Fitting a nanobody to an archaeal proteasome assembly chaperone

How does a binder grip a surface where greasy side chains lie among charged ones, next to a strand and a loop that offer backbone hydrogen bonds? That is the problem posed by this site on an archaeal protein of the proteasome assembly chaperone family. Every structure and binding outcome here comes from computation, and none from experiment.

Target: MLEASIERGDVRHKASMLLMDNAVLVLFYEEPMRIGTLAFSTPGLRGGATTSSVLLGGKYLIAARALAERAAALFNRMSLVSLNTRLSEGEALRLYSQLLDKVRGEGKSVDLSREKLEVKDESGHDGQDRGRQG

Starting nanobody: QVQLQESGGGLVQPGGSLRLSCAASGSISRIDRMGWYRQAPGKQREQVATIINGDITYYADSVKGRFTISRDNAKNTVYLQMNSLKPEDTAVYYCNALRYISVYGSYDSWGQGTQVTVSS

Computed backbone of the complex, before any changes:
Amino acid sequence: MLEASIERGDVRHKASMLLMDNAVLVLFYEEPMRIGTLAFSTPGLRGGATTSSVLLGGKYLIAARALAERAAALFNRMSLVSLNTRLSEGEALRLYSQLLDKVRGEGKSVDLSREKLEVKDESGHDGQDRGRQG
Amino acid sequence: QVQLQESGGGLVQPGGSLRLSCAASGSISRIDRMGWYRQAPGKQREQVATIINGDITYYADSVKGRFTISRDNAKNTVYLQMNSLKPEDTAVYYCNALRYISVYGSYDSWGQGTQVTVSS
């Protein structure tokens, strides 16, 4: 499982990611790891129609769906995203979009090398976006 | 009931620039996500650039560093500044606007598309 973190204030925000052949799971949390609002998405936004839904939880509907859609697009896989945070929805979407890019950068590194078993949090990661390819 | 009007497409030489605009009008008072997609002949439509919640942007790897999405919320208009254009950027570019309904479902609208052709 790949991990990344961002410090904001006195809180460490974490993403833990499991990349499977046909899916990606991303857990967003403030320590300790907990399941929050759970959203699902499929890849391939053909015609732009959304393919996401919230499976569990009643808060963070926009943030969880948007993060799931982004994860599905970035990894070209079905995605499952858990969002557990005390941030406002707008702050969560902003910060966890950056955190998703960060943990994806670690996944690309492992995928290329196949030598790295654990990824440490590192300073200097940017919030670089990546769209899906058709 | 949201209507999207794209403009700014055209023919340009490699290395050139274009600025696409997409104005939203109609009865939808909130739009959660706007973005640009493109479709080249024989290829699937792909995401190019997206702006969510008015300020969170992301880009396809193939355009990062060259394209910039921005939004004027007062006018409900999104822009795509396209610099350092390459022949592989040739496509019909579509504007999309989306509002999430609830736990499931969305309202989304598409423009008719504007042609961008990059050739010498």

Residues are numbered sequentially along each chain, without an antibody numbering scheme. At the start, the binder's CDR3 loop lies against the target's strand at Ser53 and Val54 and the helix bearing Ile62, Arg65 and Glu69. CDR1 forms a salt bridge from Arg33 to that glutamate, while CDR2 reaches the target's Arg70, Leu93 and Arg94. Every substitution below is in the binder.

What happens if CDR3 takes Val103 to Asp, Tyr104 to Lys and Gly105 to Ser?

Prediction: this mutant is expected to enhance affinity, and it becomes the running best. Position 103 gives up the target's Leu61 but keeps its packing and backbone pairing with Val54. Lys104 rests on the target's Ser53 as the tyrosine did, and Ser105 preserves a backbone hydrogen bond to Arg65. Backbone bonds can survive a change of side chain, which may be why this stretch accepts charged residues. The pose also shifts, bringing framework Arg45 and Trp110 against the target's Leu45. No one substitution can be given the credit.

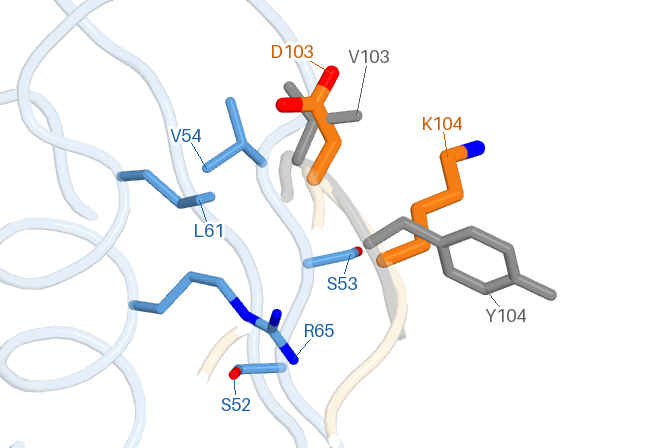
Val103 to Asp and Tyr104 to Lys near the target's Ser53, Val54, Leu61 and Arg65, with old side chains gray, new ones orange and target residues blue. Only one of the repeated predictions is pictured each time, with dashes for its possible hydrogen bonds; the text counts only contacts that most of the models share.

Is there room in CDR2 for Ile52 to Phe?

Prediction: the substitution is predicted to improve binding and is carried forward. Isoleucine only grazes the target's Ala66 and Leu93, whereas phenylalanine lies against Ala66, Glu69 and Arg70. The broad ring probably fills space over the small alanine and covers the carbon stems of the charged residues. The gain comes despite the loss of a salt bridge from the binder's Asp55 to the target's Arg94.

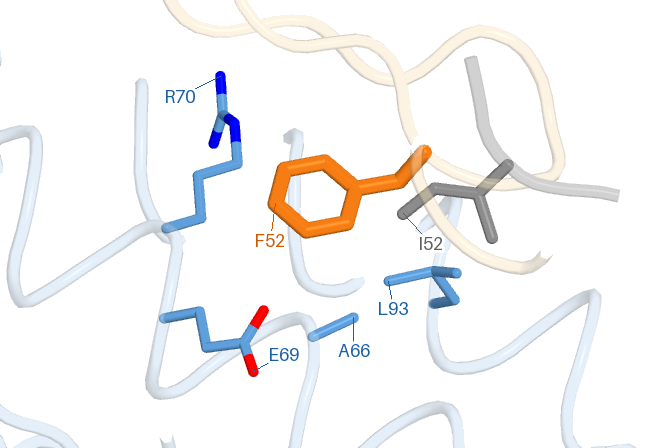
Ile52 to Phe beside the target's Ala66, Glu69, Arg70 and Leu93.

What about Tyr58 to Lys in CDR2, with Tyr100 to Val and Ser102 to Glu in CDR3?

Prediction: binding is predicted to be severely impaired, so the running best stands. In that design, Tyr58 covers the target's Ala73 and Leu74, Tyr100 lies on Ile62, Arg65 and Glu69 and hydrogen-bonds to the glutamate, and the Ser102 backbone bonds to Arg65. The mutant has no reliable placement on the target. Removing two contacting rings is a plausible cause, but the three effects cannot be separated.

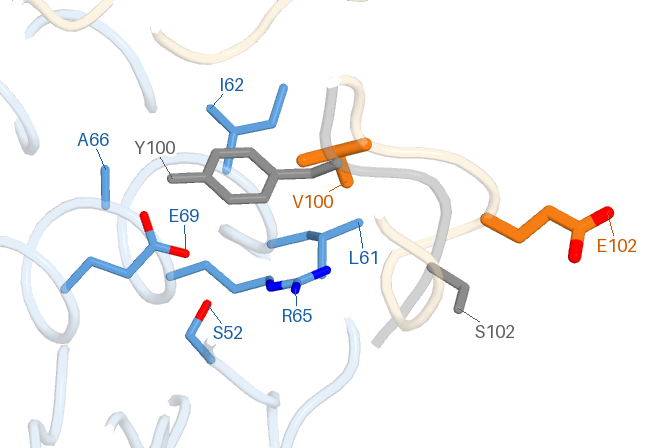
Tyr100 to Val and Ser102 to Glu, overlaid on the earlier pose near the target's Ile62, Arg65 and Glu69.

How does Asp108 to Phe fare in CDR3?

Prediction: it is expected to reduce affinity sharply and is not kept. The aspartate has no lasting contact, while the new ring reaches the target's Ala49 and Thr51. Elsewhere, some contacts form, but Phe52 leaves the target's Glu69 and Arg70, and framework Gln47 loses its hydrogen bond to Thr50. A local gain seems to be outweighed by rearrangement across the interface.

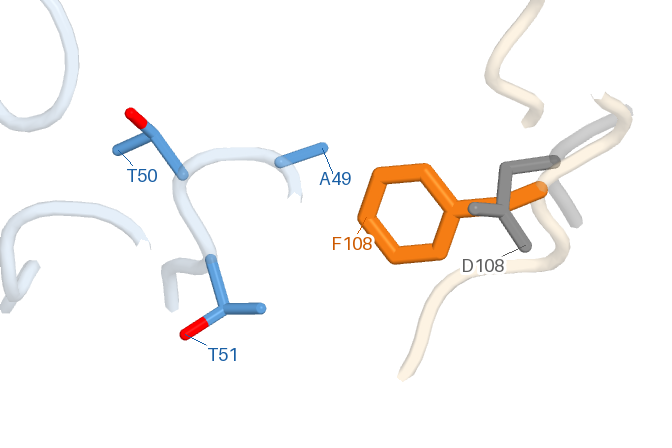
Asp108 to Phe beside the target's Ala49, Thr50 and Thr51.

Suppose we combine Asp32 to Glu in CDR1, Ile56 to Tyr in CDR2 and Tyr100 to Asn?

Prediction: the combination is predicted to be very harmful, and the running best is unchanged. Beforehand, Asp32 just brushes the target's Ile62, and Ile56 sits against Arg70, Arg94 and Ser97. No trustworthy pose emerges afterwards. Asparagine can hydrogen-bond but lacks the reach and surface of Tyr100, although either of the larger residues at 32 and 56 could also be responsible.

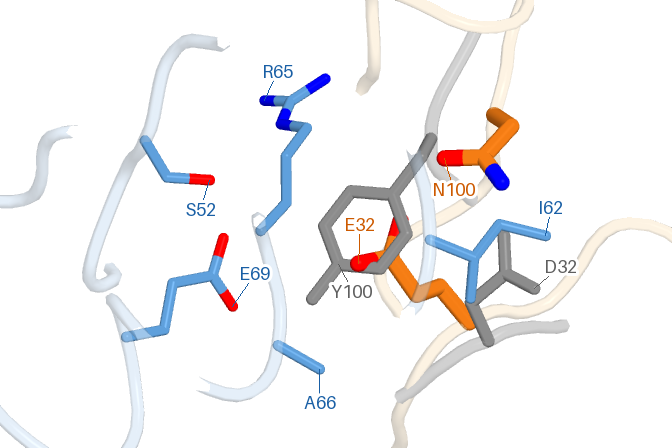
Tyr100 to Asn and Asp32 to Glu, overlaid on the earlier pose near the target's Ile62, Arg65 and Glu69.

What follows from Arg33 to Tyr in CDR1, with Gly54 to Phe and Tyr58 to Leu in CDR2?

Prediction: a large drop in affinity is expected, and the mutant is set aside. Arg33 pairs with the target's Glu69 and hydrogen-bonds to the Thr50 backbone, and neutral tyrosine cannot replace the salt bridge. Phe54 adds bulk where glycine skims the target's Arg94, and Leu58 removes the ring from Ala73 and Leu74. Any of these might matter, since the mutant's position is too uncertain to inspect.

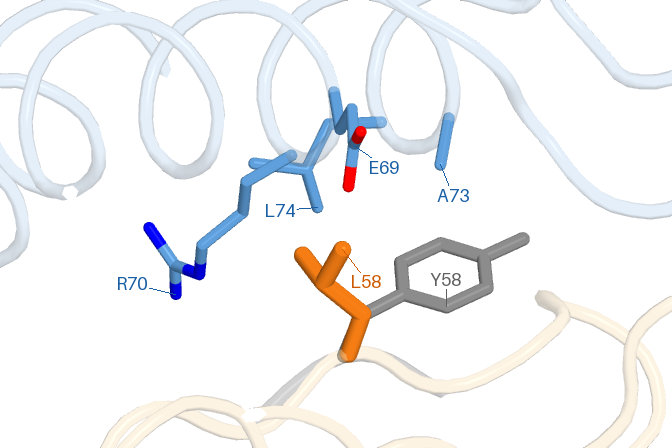
Tyr58 to Leu, overlaid on the earlier pose near the target's Arg70, Ala73 and Leu74.

And Asn53 to Gln in CDR2, together with Tyr100 to Glu and Asp103 to Ile?

Prediction: these are predicted to impair binding badly, and none is kept. Asn53 makes only glancing contact with the target's Ile62 and Leu93, while Asp103 pairs with Val54. The mutant finds no convincing pose. Glu100 would put negative charge near the target's Glu69, where tyrosine offers a hydrogen bond, so repulsion may contribute.

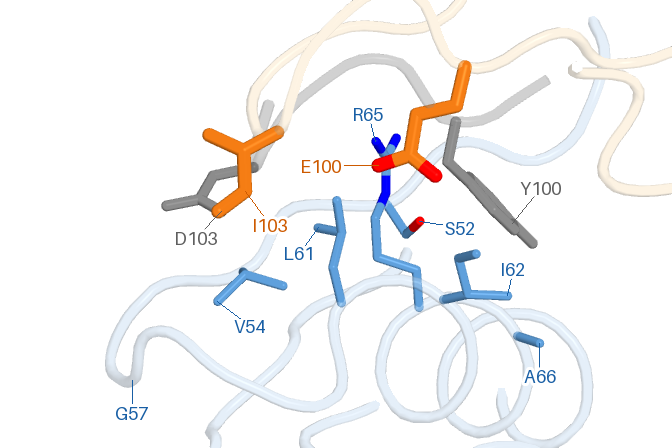
Tyr100 to Glu and Asp103 to Ile, overlaid on the earlier pose near the target's Val54, Ile62 and Arg65.

What does removing one hydroxyl do, with Ser106 to Ala in CDR3?

Prediction: affinity is expected to fall steeply, so serine stays for now. Ser106 hydrogen-bonds to the target's Arg65, whereas alanine makes no steady contact, and the pose shifts. The hydroxyl may help hold the loop in this particular arrangement.

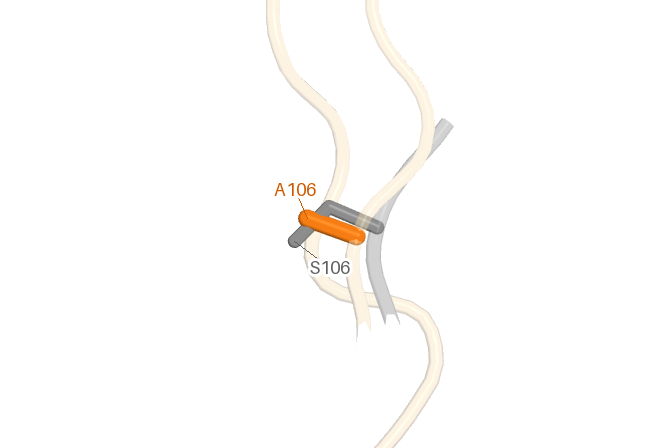
Ser106 to Ala, with the old binder overlaid on the new pose and no target residue near enough to draw.

Where does Tyr100 to Met, on its own, take us?

Prediction: it is predicted to be highly harmful and is dropped. Tyrosine spans the target's Ile62, Arg65 and Glu69, but with methionine no dependable complex is modelled. Here the position is tested alone, and a flexible, greasy chain does not suffice. The site probably needs the flat ring, the hydroxyl that bonds to Glu69, or both.

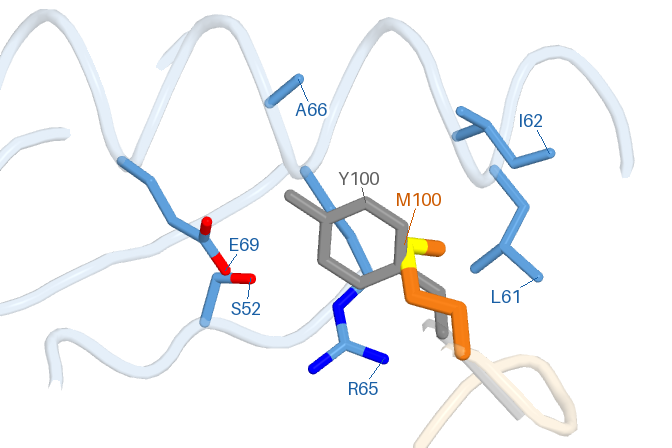
Tyr100 to Met, overlaid on the earlier pose near the target's Ile62, Arg65 and Glu69.

What if Phe52 to Gly accompanies Ser102 to Val and Ser105 to Tyr?

Prediction: binding is predicted to be greatly impaired, and the running best holds. Glycine removes the ring that covers the target's Ala66, Glu69 and Arg70. Both serines bond to the target's Arg65 through their backbones, and bulkier side chains might disturb that geometry. With no credible pose, the blame cannot be divided.

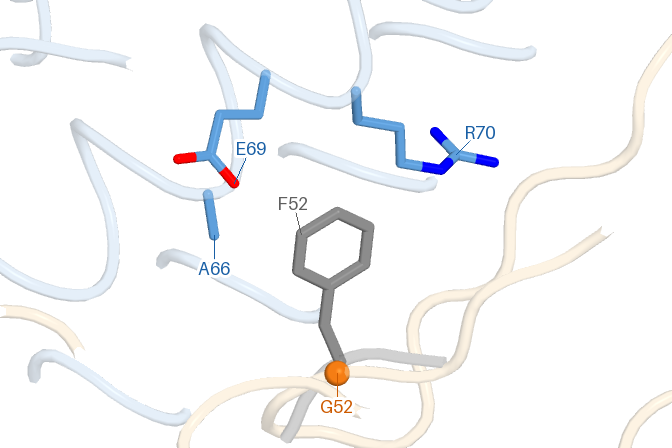
Phe52 to Gly, overlaid on the earlier pose near the target's Ala66, Glu69 and Arg70.

How about Ser102 to Asp alone, close to the target's Arg65?

Prediction: this is expected to reduce affinity greatly, and Ser102 is retained. Aspartate keeps the backbone bond to Arg65 but gains no salt bridge, while the binder's Phe52 loses contact with Glu69 and Arg70. A nearby opposite charge does not guarantee an ion pair. The contacts do not fully explain so large a loss.

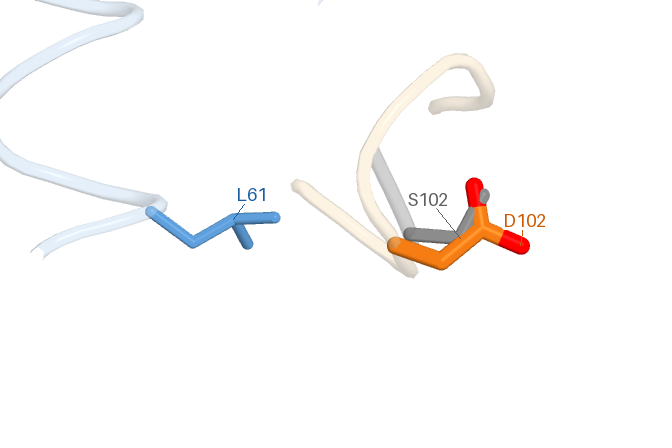
Ser102 to Asp near the target's Leu61.

What comes of a greasier CDR3, with Tyr100 to Leu, Asp103 to Leu and Ser106 to Leu?

Prediction: the mutant is predicted to be very harmful to binding and goes no further. Leucine side chains cannot make the hydrogen bonds from Tyr100 to the target's Glu69 or from Ser106 to Arg65. Whether position 103 still pairs with Val54 is unknown, because the binder cannot be placed with confidence.

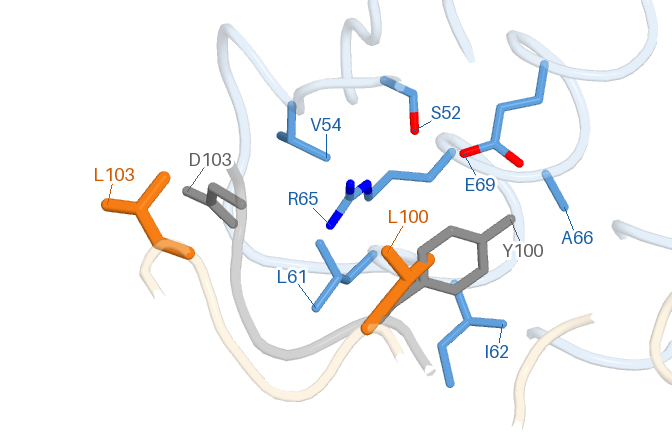
Asp103 to Leu and Tyr100 to Leu, overlaid on the earlier pose near the target's Val54, Ile62, Arg65 and Glu69.

What happens when Ile31 to Phe in CDR1 joins Ser106 to Ala and Asp108 to Phe?

Prediction: together they are expected to enhance affinity, and all three enter the running best. Position 31 has no steady target contact before or after. Ala106 gives up the bond to the target's Arg65 and only grazes Thr50, while Phe108 settles on Ala49. The pose shifts: the binder's Asp32 now packs against Ile62, Tyr37 moves onto Leu45, and Arg33 switches its hydrogen bond from the Thr50 backbone to that of Ala49.

Recall that Ala106 and Phe108 are each predicted to be very harmful alone. The shifted pose may accommodate them jointly, or Phe31 may act indirectly on loop shape. These mutants cannot tell us which.

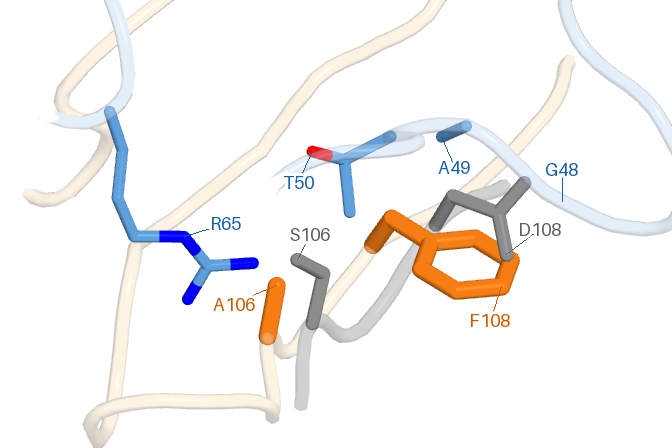
Asp108 to Phe and Ser106 to Ala near the target's Gly48, Ala49, Thr50 and Arg65.

From this new running best, what does Asp32 to Phe do?

Prediction: it is predicted to impair binding severely and is not adopted. Asp32 rests against the target's Ile62, which might seem a natural partner for a ring, yet the mutant has no well-defined pose. There may be too little room.

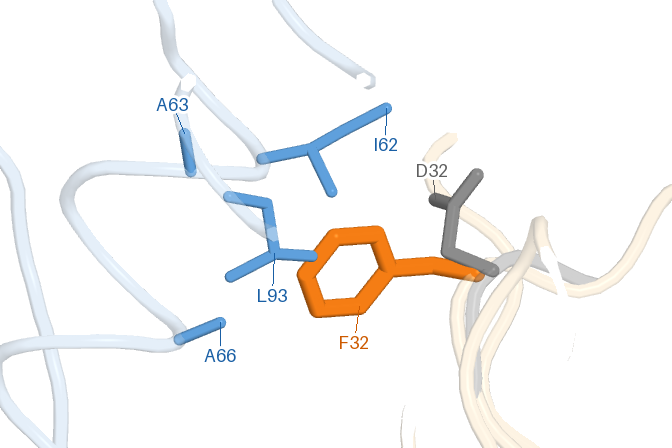
Asp32 to Phe, overlaid on the earlier pose near the target's Ile62, Ala66 and Leu93.

And if the charge is kept, with Asp32 to Glu?

Prediction: affinity is again expected to drop sharply, so Asp32 stays. One extra methylene at the contact with the target's Ile62 leaves no reliable pose. Both replacements are larger than aspartate, which suggests that size or local loop geometry matters here and that charge alone is not enough.

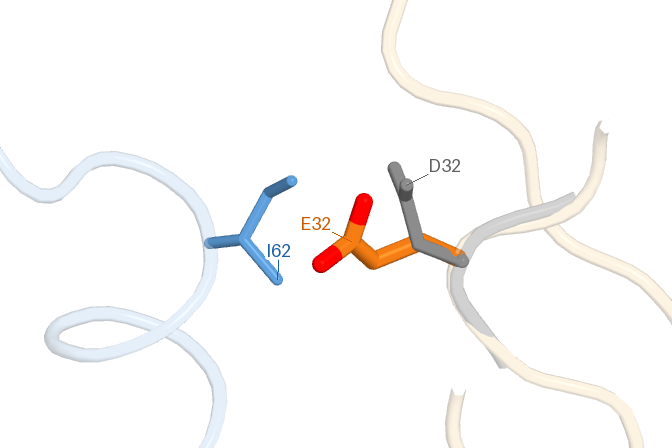
Asp32 to Glu, overlaid on the earlier pose beside the target's Ile62.

The best design overall therefore carries Phe31, Phe52, Asp103, Lys104, Ser105, Ala106 and Phe108. Its interface is modelled with confidence, and it is predicted to bind far better than the starting nanobody.

Final nanobody: QVQLQESGGGLVQPGGSLRLSCAASGSISRFDRMGWYRQAPGKQREQVATIFNGDITYYADSVKGRFTISRDNAKNTVYLQMNSLKPEDTAVYYCNALRYISDKSAYFSWGQGTQVTVSS

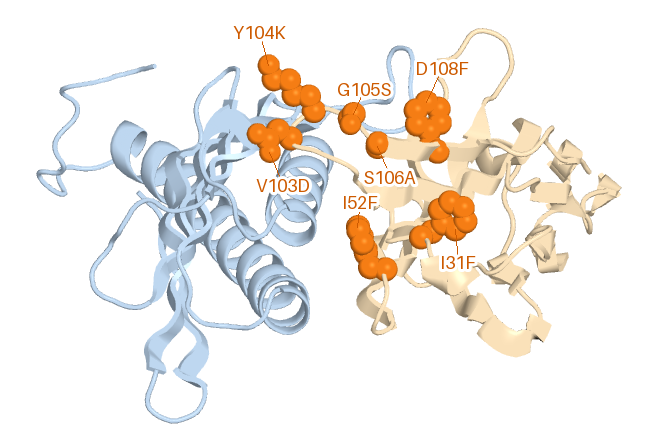
The whole final complex, with the target pale blue, the binder pale orange and side chains that differ from the start shown as orange spheres.

So what does this target want? The predictions favor tyrosine at binder position 100, lying across the target's Leu61, Ile62, Arg65 and Glu69 and hydrogen-bonding to the glutamate. They favor phenylalanine at 52, which ends up on Ala66 and Leu93, and a short aspartate at 32 against Ile62. CDR3 holds the target's Val54 and Arg65 through backbone bonds from positions 102, 103 and 105, with serine preferred to aspartate at 102.

The binder's Arg33 keeps its salt bridge to Glu69, Ile56 covers Leu93 and Arg94, and Tyr58 meets Arg70 and Ser97, though none of these is tested alone. Framework Tyr37, Arg45 and Trp110 gather on the target's Leu45, and Asp61 pairs with its Arg104. The predictions argue against replacing Tyr100, enlarging Asp32 or introducing Ala106 or Phe108 singly, since that pair is favored only as a set with Phe31.